# Fitting a minibinder to ribosomal protein uS4

A histidine sits on one helix of this binding site, with arginine and glutamine nearby as well as methionine and isoleucine, so an approaching binder meets charged, polar and oily groups close together. The site belongs to small ribosomal subunit protein uS4 from Oleidesulfovibrio alaskensis.

Target sequence: MAKYNDSKCRICRREGGKLFLKGDRCYTDKCAFDRRPYAPGQHGRARKKNSDYAVQLREKQKVRRMYGLLEKQFHSYFVKADMSKGVTGSNLLSILERRLDNVIYRLGFANSRSQARQMVRHGIFTVNGRKATIPSIQVKVGDVIEVREKNRKMPVIAEAQEVIARRGCPSWLEADGPNFRGVVKALPQREDIQFPMSEQLIVELYSK

The starting minibinder, with 63 residues and three helices: GDDDDPYSPEELQAIYRRADRGQETEREREIDELVDELAEILENLGASREIREEIVRIVLKLL

Predicted structure:
Amino acid sequence: MAKYNDSKCRICRREGGKLFLKGDRCYTDKCAFDRRPYAPGQHGRARKKNSDYAVQLREKQKVRRMYGLLEKQFHSYFVKADMSKGVTGSNLLSILERRLDNVIYRLGFANSRSQARQMVRHGIFTVNGRKATIPSIQVKVGDVIEVREKNRKMPVIAEAQEVIARRGCPSWLEADGPNFRGVVKALPQREDIQFPMSEQLIVELYSK
Amino acid sequence: GDDDDPYSPEELQAIYRRADRGQETEREREIDELVDELAEILENLGASREIREEIVRIVLKLL
Repeated sequence: MAKYNDSKCRICRREGGKLFLKGDRCYTDKCAFDRRPYAPGQHGRARKKNSDYAVQLREKQKVRRMYGLLEKQFHSYFVKADMSKGVTGSNLLSILERRLDNVIYRLGFANSRSQARQMVRHGIFTVNGRKATIPSIQVKVGDVIEVREKNRKMPVIAEAQEVIARRGCPSWLEADGPNFRGVVKALPQREDIQFPMSEQLIVELYSK
Repeated sequence: GDDDDPYSPEELQAIYRRADRGQETEREREIDELVDELAEILENLGASREIREEIVRIVLKLL
């Protein structure tokens, strides 16, 4: 019964990247008023090819923006992932997850990766007892991440710790919020990354 | 801290709340991008984490 409404909402989102949220009226739920010419039929073949590229590009942009990276660095991670043994897509996600700013976020010491990045830049944390100021540091198994003692009373850290109970900490990390400490127990596995994405689309995009 | 910490606790809190809302200044974003780019270059040249941290610290004193 409601299949058309779902289809139209998804089309608006795909074509405008949140057009559904900006122009969400039942009459203009297609939001394709300006995009009507390439709806079904006249642009099928060319549109199909462009749609495959567009889907791949959107997935890459989503993941890149999620981790807060510029294209040059994101592509550099893809190259390293492709050169490594194993599945390229899984290797890429592991590199992204092992960034210190991401680990700070996953441990519940920051409310977002953007916030974590600035906190790392300001020397809020240590890795293995030494101040770490580079957000792109790749953590290793056994690394101990701590909030420096002088920074443990910051309200943003307390807020992030309250959120961790709902968000959860991935199993490859051991969070010890009361002691302002986290330990890298293992390398991240694909199943540890639970947000929806298809990393294979990114691999396909960069393999052309 | 040392003299590399130019912000009061209240200022840091405000900075981090703005970052959480995606409202970093252009200057802050430029510095973060420089740090990551420099660190990547140094890592590709084989620099240890300690060397990367020290070089970044020195470069940032010039900004």

Every structure and binding outcome here was computed, and none was measured. Each mutant was made from the best design so far, called the template, and compared with it. Replacements always refer to the binder.

## Helix 2 and its neighbors

D32L, in helix 2, was predicted to bind far worse. The aspartate had formed salt bridges with target R117 and R121, and with leucine the binder could not be placed reliably. Losing a negative charge beside those arginines was a plausible cause, although the uncertain structure could not confirm it.

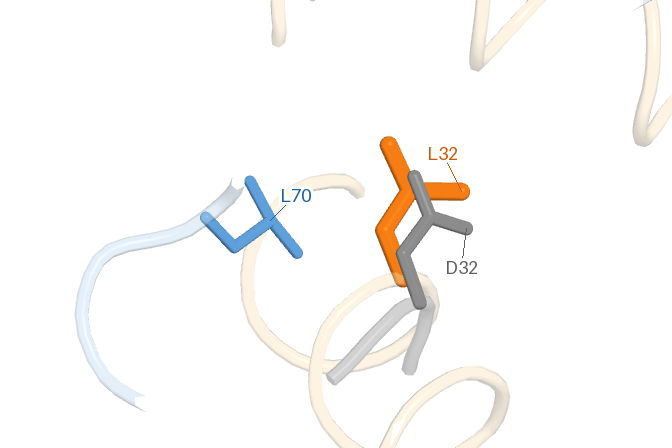
D32L near target L70, with the old binder overlaid on the new pose, the old side chain in gray, the new one in orange and the target in blue. Only one of the repeated predictions is pictured each time, with dashes for its possible hydrogen bonds; a bond that most other predictions lack is treated as absent in the text.

A19Q, in helix 1, left predicted affinity about the same. Alanine had rested against target Q115 and Q118, whereas glutamine touched only Q118, and binder Y16 also lost its hold on Q115. New salt bridges from the binder's N-terminal loop to target K131 may have compensated. Alanine stayed.

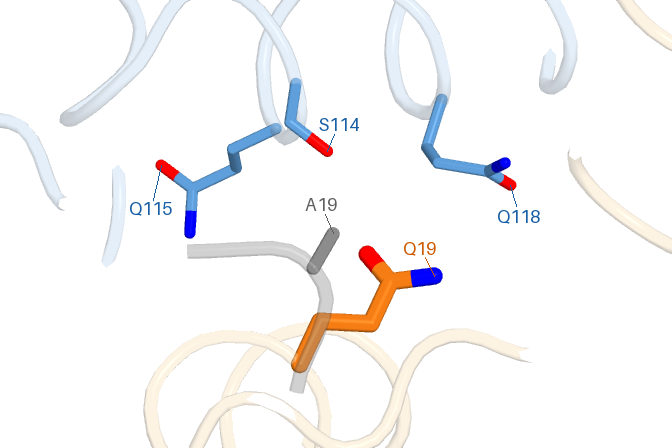
A19Q beside target S114, Q115 and Q118.

The combination of I31E and D36L in helix 2 with R49V in helix 3 was computed to be neutral. Binder E31 gained a salt bridge to target R121. L36 lay against target P135 and S136, giving up the aspartate's salt bridge to R99 and hydrogen bond to S136. V49 still touched target I137 but lost arginine's hydrogen bonds to the target backbone. Gains and losses may have cancelled, and none of these replacements was kept.

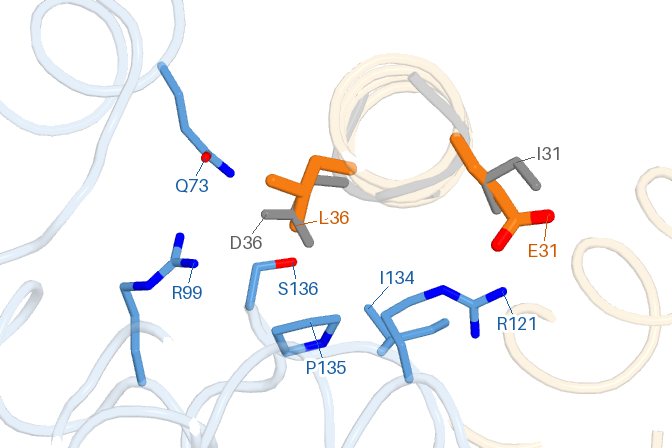
D36L and I31E with target Q73, R99, R121, I134, P135 and S136.

E40M, farther along helix 2, was predicted to bind better. Glutamate had made a hydrogen bond to target S76, while methionine settled against K72 and Q73. Lysine and glutamine carry their polar tips on hydrocarbon stems, which may have suited a flexible, nonpolar partner. Elsewhere, binder Y7 met the target's histidine, H122, and binder D36 lost its polar links to target R99 and S136. This mutant became the template.

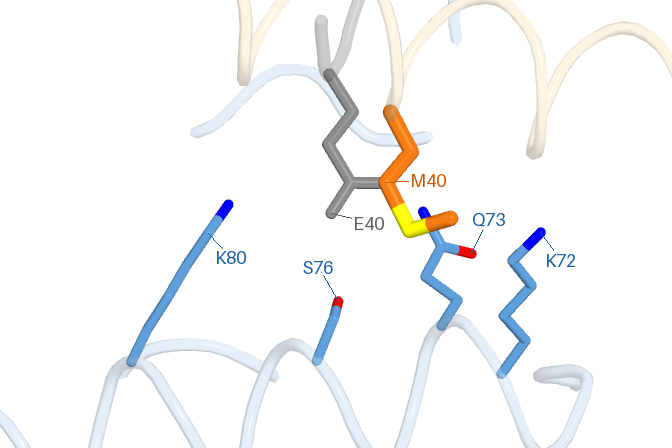
E40M among target K72, Q73, S76 and K80.

With E37Y, one helical turn back, predicted affinity hardly moved. A salt bridge to target K72 gave way to a tyrosine that only grazed the lysine. The ion pair therefore seemed dispensable, as salt bridges competing with water often are. The template kept E37.

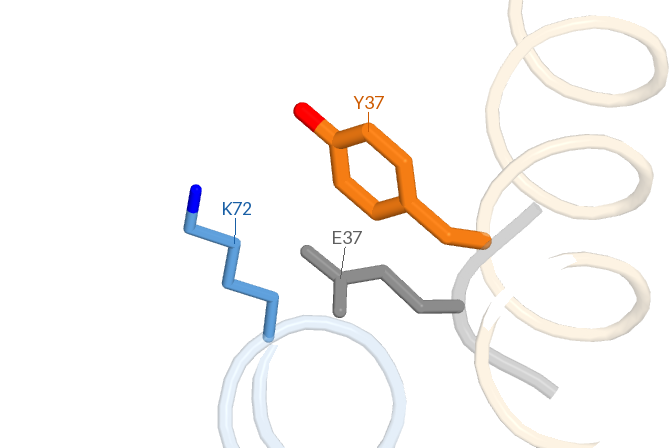
E37Y next to target K72.

## Helix 3 and the end of helix 1

R49W performed on a par with the template in silico and was not adopted. Arginine had donated hydrogen bonds to the backbone of target V127, R130 and K131. Tryptophan instead spread across target V127, R130, A132 and I137, while binder M40 lost touch with target K72 and Q73. Broader packing apparently made up for the losses without adding anything.

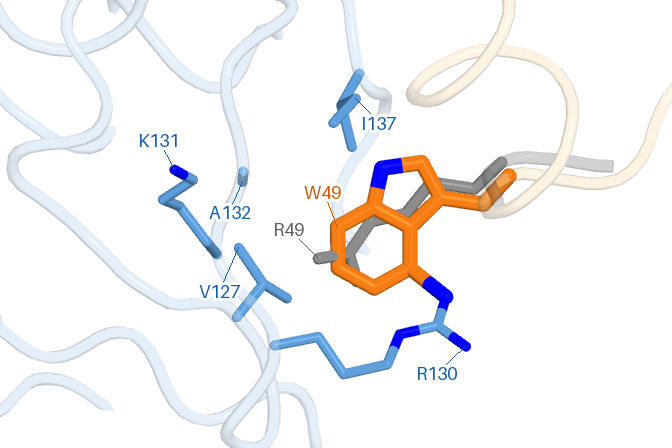
R49W with target V127, R130, K131, A132 and I137.

D20G, in helix 1, was expected neither to help nor to hurt. Aspartate had hydrogen-bonded to target S112 and leaned on Q115, and glycine, with no side chain, scarcely reached either. Those contacts may have been worth little, or were offset by new hydrogen bonds elsewhere. The template was unchanged.

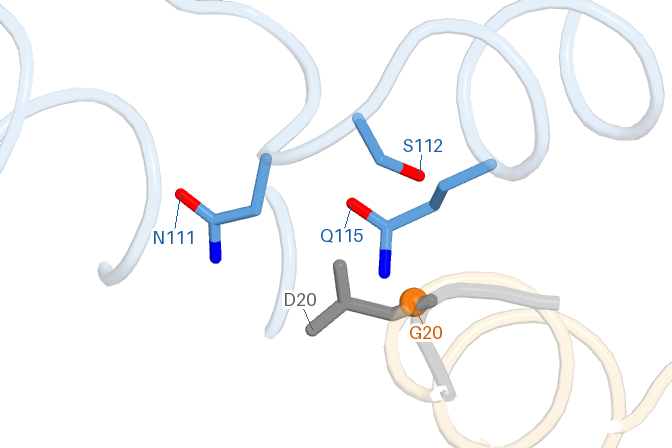
D20G near target N111, S112 and Q115.

Predicted affinity decreased with R52F, in helix 3. The arginine had only brushed target I134, whereas phenylalanine pressed against both I134 and I137. An aromatic ring on isoleucines would ordinarily look attractive, so the local contacts did not explain the result. The cost may have arisen farther away, where binder Y7 and L12 lost contact with target H122. R52 was retained.

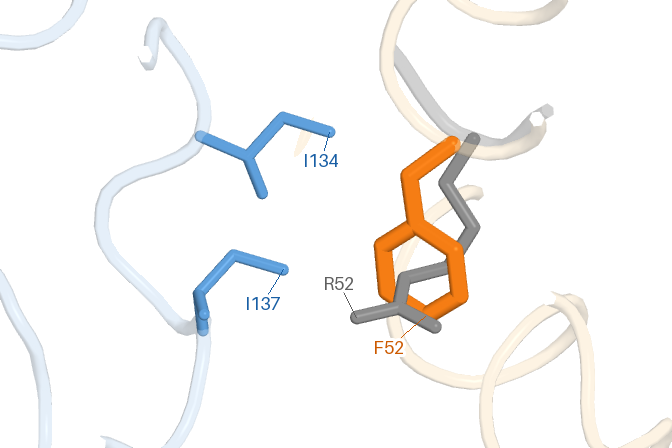
R52F beside target I134 and I137.

At the next position, E53H underperformed in silico and was dropped. Glutamate had lain along target A132, T133 and I134, hydrogen-bonding to the backbone of T133 and I134 and to the T133 side chain. Histidine preserved the backbone bonds and added contact with target I137, but lost the bond to the threonine hydroxyl. A carboxylate can accept several hydrogen bonds at once, which probably made it the closer match.

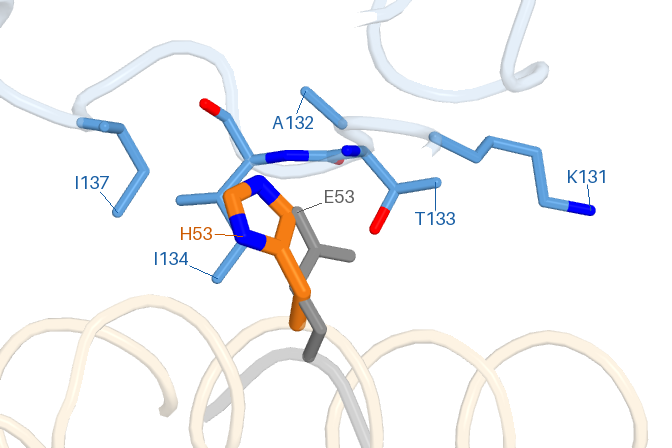
E53H along target K131, A132, T133, I134 and I137.

## The middle of helix 2

D36N was computed to be favorable, and it joined E40M in the template. By this stage the aspartate had been touching target Q73 and forming a salt bridge with R117. Asparagine, similar in size but uncharged, made only glancing contact with target Q73, R99 and S136, so the contacts offered no clear explanation. Nor was removing the charge a proven recipe, since leucine here had brought no predicted gain, albeit alongside other replacements.

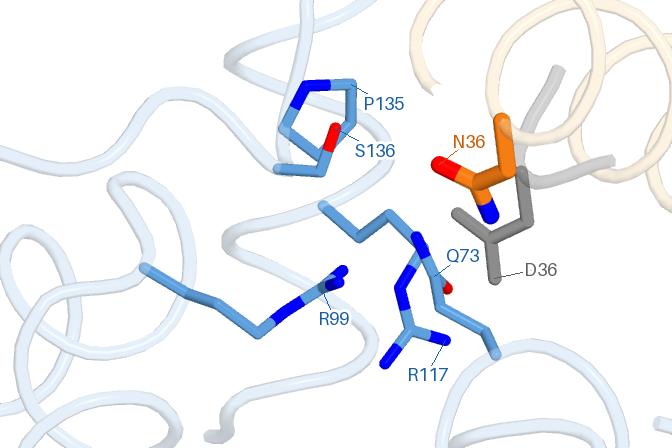
D36N with target Q73, R99, R117, P135 and S136.

## Helix 1 and the surface around target H122

D20A made no appreciable difference to predicted binding and was set aside. Alanine stayed against target Q115 but gave up the hydrogen bond to S112, along with a salt bridge and a backbone hydrogen bond to target R25. As with glycine, the aspartate's polar contacts appeared to be optional.

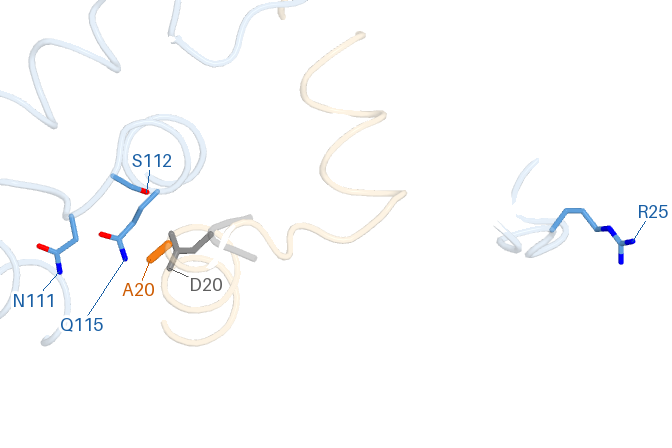
D20A near target R25, N111, S112 and Q115.

Y7N, in the loop before helix 1, matched the template in silico. Tyrosine had rested on target H122, which the smaller asparagine hardly reached, and binder I15 slipped off the histidine too. This suggested that the loop's ring contributed little, although Y7 remained in the template.

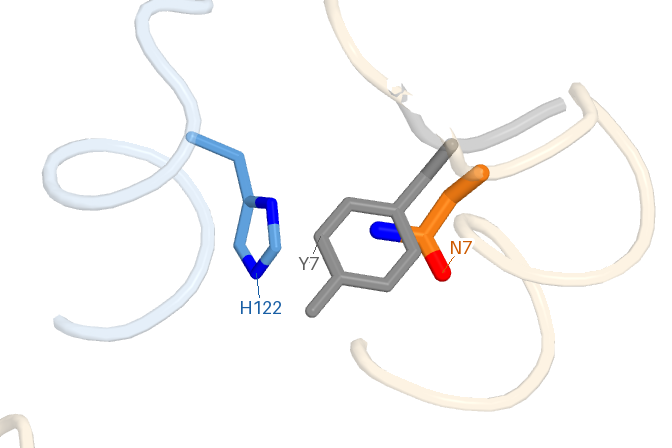
Y7N beside target H122.

Together, Q13L, Y16F and D20A in helix 1 increased predicted affinity, and all three were carried forward. Leucine covered target P155 and V156, where the template's glutamine had touched only P155. Phenylalanine kept tyrosine's place among target Q118, M119, H122, I124 and M154 and against V156. It also kept the backbone hydrogen bond to target Q115, though it no longer packed against that residue, while binder A20 did. A less polar helix face plausibly suited this largely oily patch, but this mutant alone could not apportion the credit.

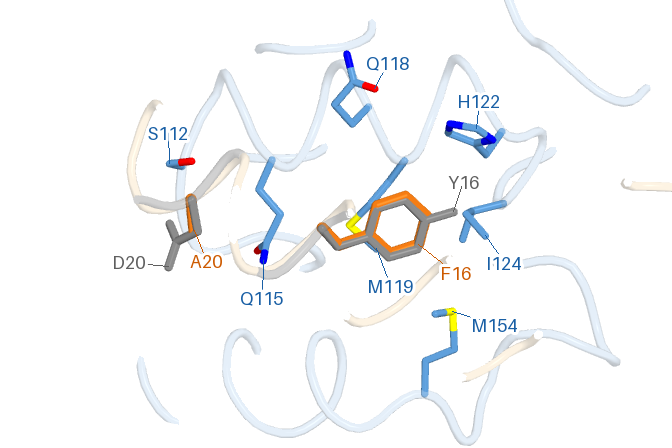
Y16F and D20A with target S112, Q115, Q118, M119, H122, I124 and M154.

## Side chains across the three helices

M40Y, in helix 2, was predicted to bind about as well as the template, which kept methionine. Contact shifted from target Q73 to S76, and binder E37 lost its salt bridge to target K72. With methionine favored over glutamate and tyrosine comparable to methionine, the position seemed to suit a sizeable uncharged side chain without demanding one shape.

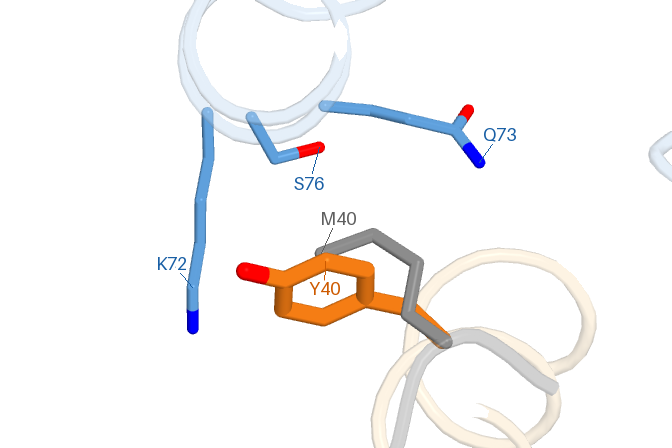
M40Y among target K72, Q73 and S76.

The reversion L13Q left predicted affinity essentially level, and leucine stayed. In this setting glutamine reached both target P155 and V156, just as leucine had. Because D20A alone had also been neutral, Y16F emerged as the likeliest source of the earlier gain. A hydroxyl is costly to strip of water without a good partner, and the tyrosine's hydrogen bond to target H122 had already disappeared before it was replaced.

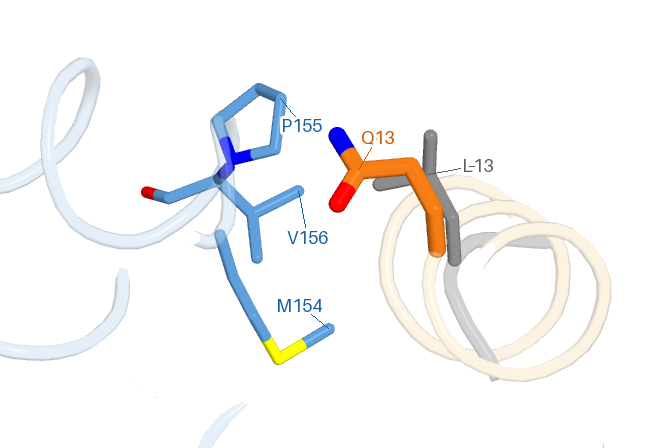
L13Q next to target M154, P155 and V156.

Reversing a charge in helix 3 with R49E was computed to be neutral. In this template, arginine touched target I137, hydrogen-bonded to the Q138 backbone and paired with D143, but also sat near the positive charge of target K140. Glutamate made only faint contact with that area. Relief from repulsion may have balanced the lost bonds, though the valine and tryptophan mutants suggested that the position was simply tolerant. Arginine was retained.

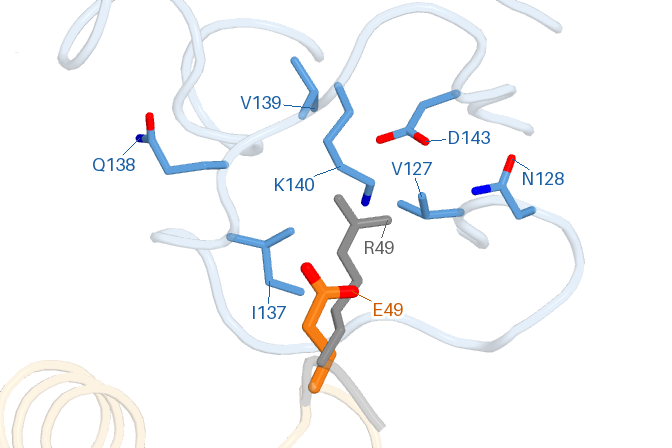
R49E with target residues including I137, Q138, K140 and D143.

## The N-terminal loop

D2W had no clear effect on predicted binding and was not kept. Aspartate had only skimmed target K131 and R148, and tryptophan found no lasting contact. The loop had changed partners from mutant to mutant, so it was probably too mobile to hold a large ring against the target.

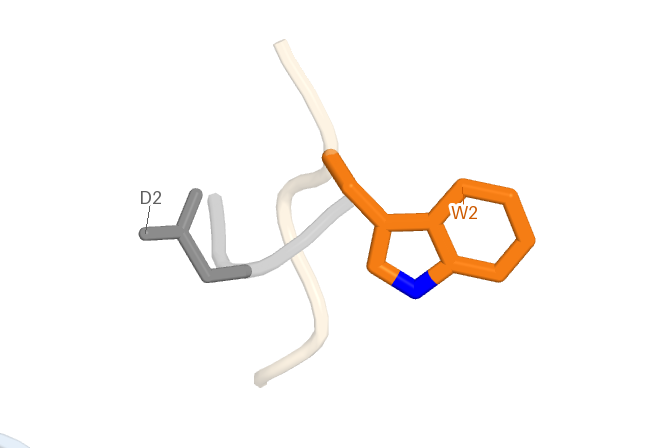
D2W with the old binder overlaid on the new pose and no target residue close enough to be drawn.

## The whole interface

The best design carried Q13L, Y16F, D20A, D36N and E40M. It was predicted to bind far better than the starting design, and its interface was modelled with confidence.

Final sequence: GDDDDPYSPEELLAIFRRAARGQETEREREIDELVNELAMILENLGASREIREEIVRIVLKLL

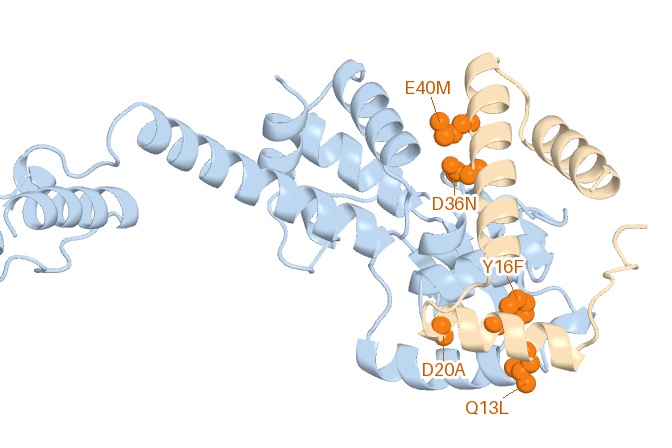
The final complex, with the target in pale blue, the binder in pale orange and the side chains that differ from the start as orange spheres.

The predictions favored a binder that engaged uS4 with all three helices. Helix 1 centered on an aromatic ring at position 16, probably best as phenylalanine, set among target M119, H122, I124, M154 and V156 and flanked by the binder's own L12 and I15. On helix 2, the preferred residues were aspartate at 32, which ended up hydrogen-bonded to target Q118, asparagine at 36, which ended up hydrogen-bonded to target Q73, and a large uncharged side chain at 40. On helix 3, glutamate at 53 was favored for its apparent fit to the backbone and hydroxyl around target T133.

Binder positions 2, 7, 13, 19, 20, 37 and 49 tolerated the replacements tried, even when salt bridges or hydrogen bonds were lost. The predictions argued against histidine at 53, against phenylalanine at 52 despite its added packing, and most strongly against trading the aspartate at 32 for a nonpolar leucine.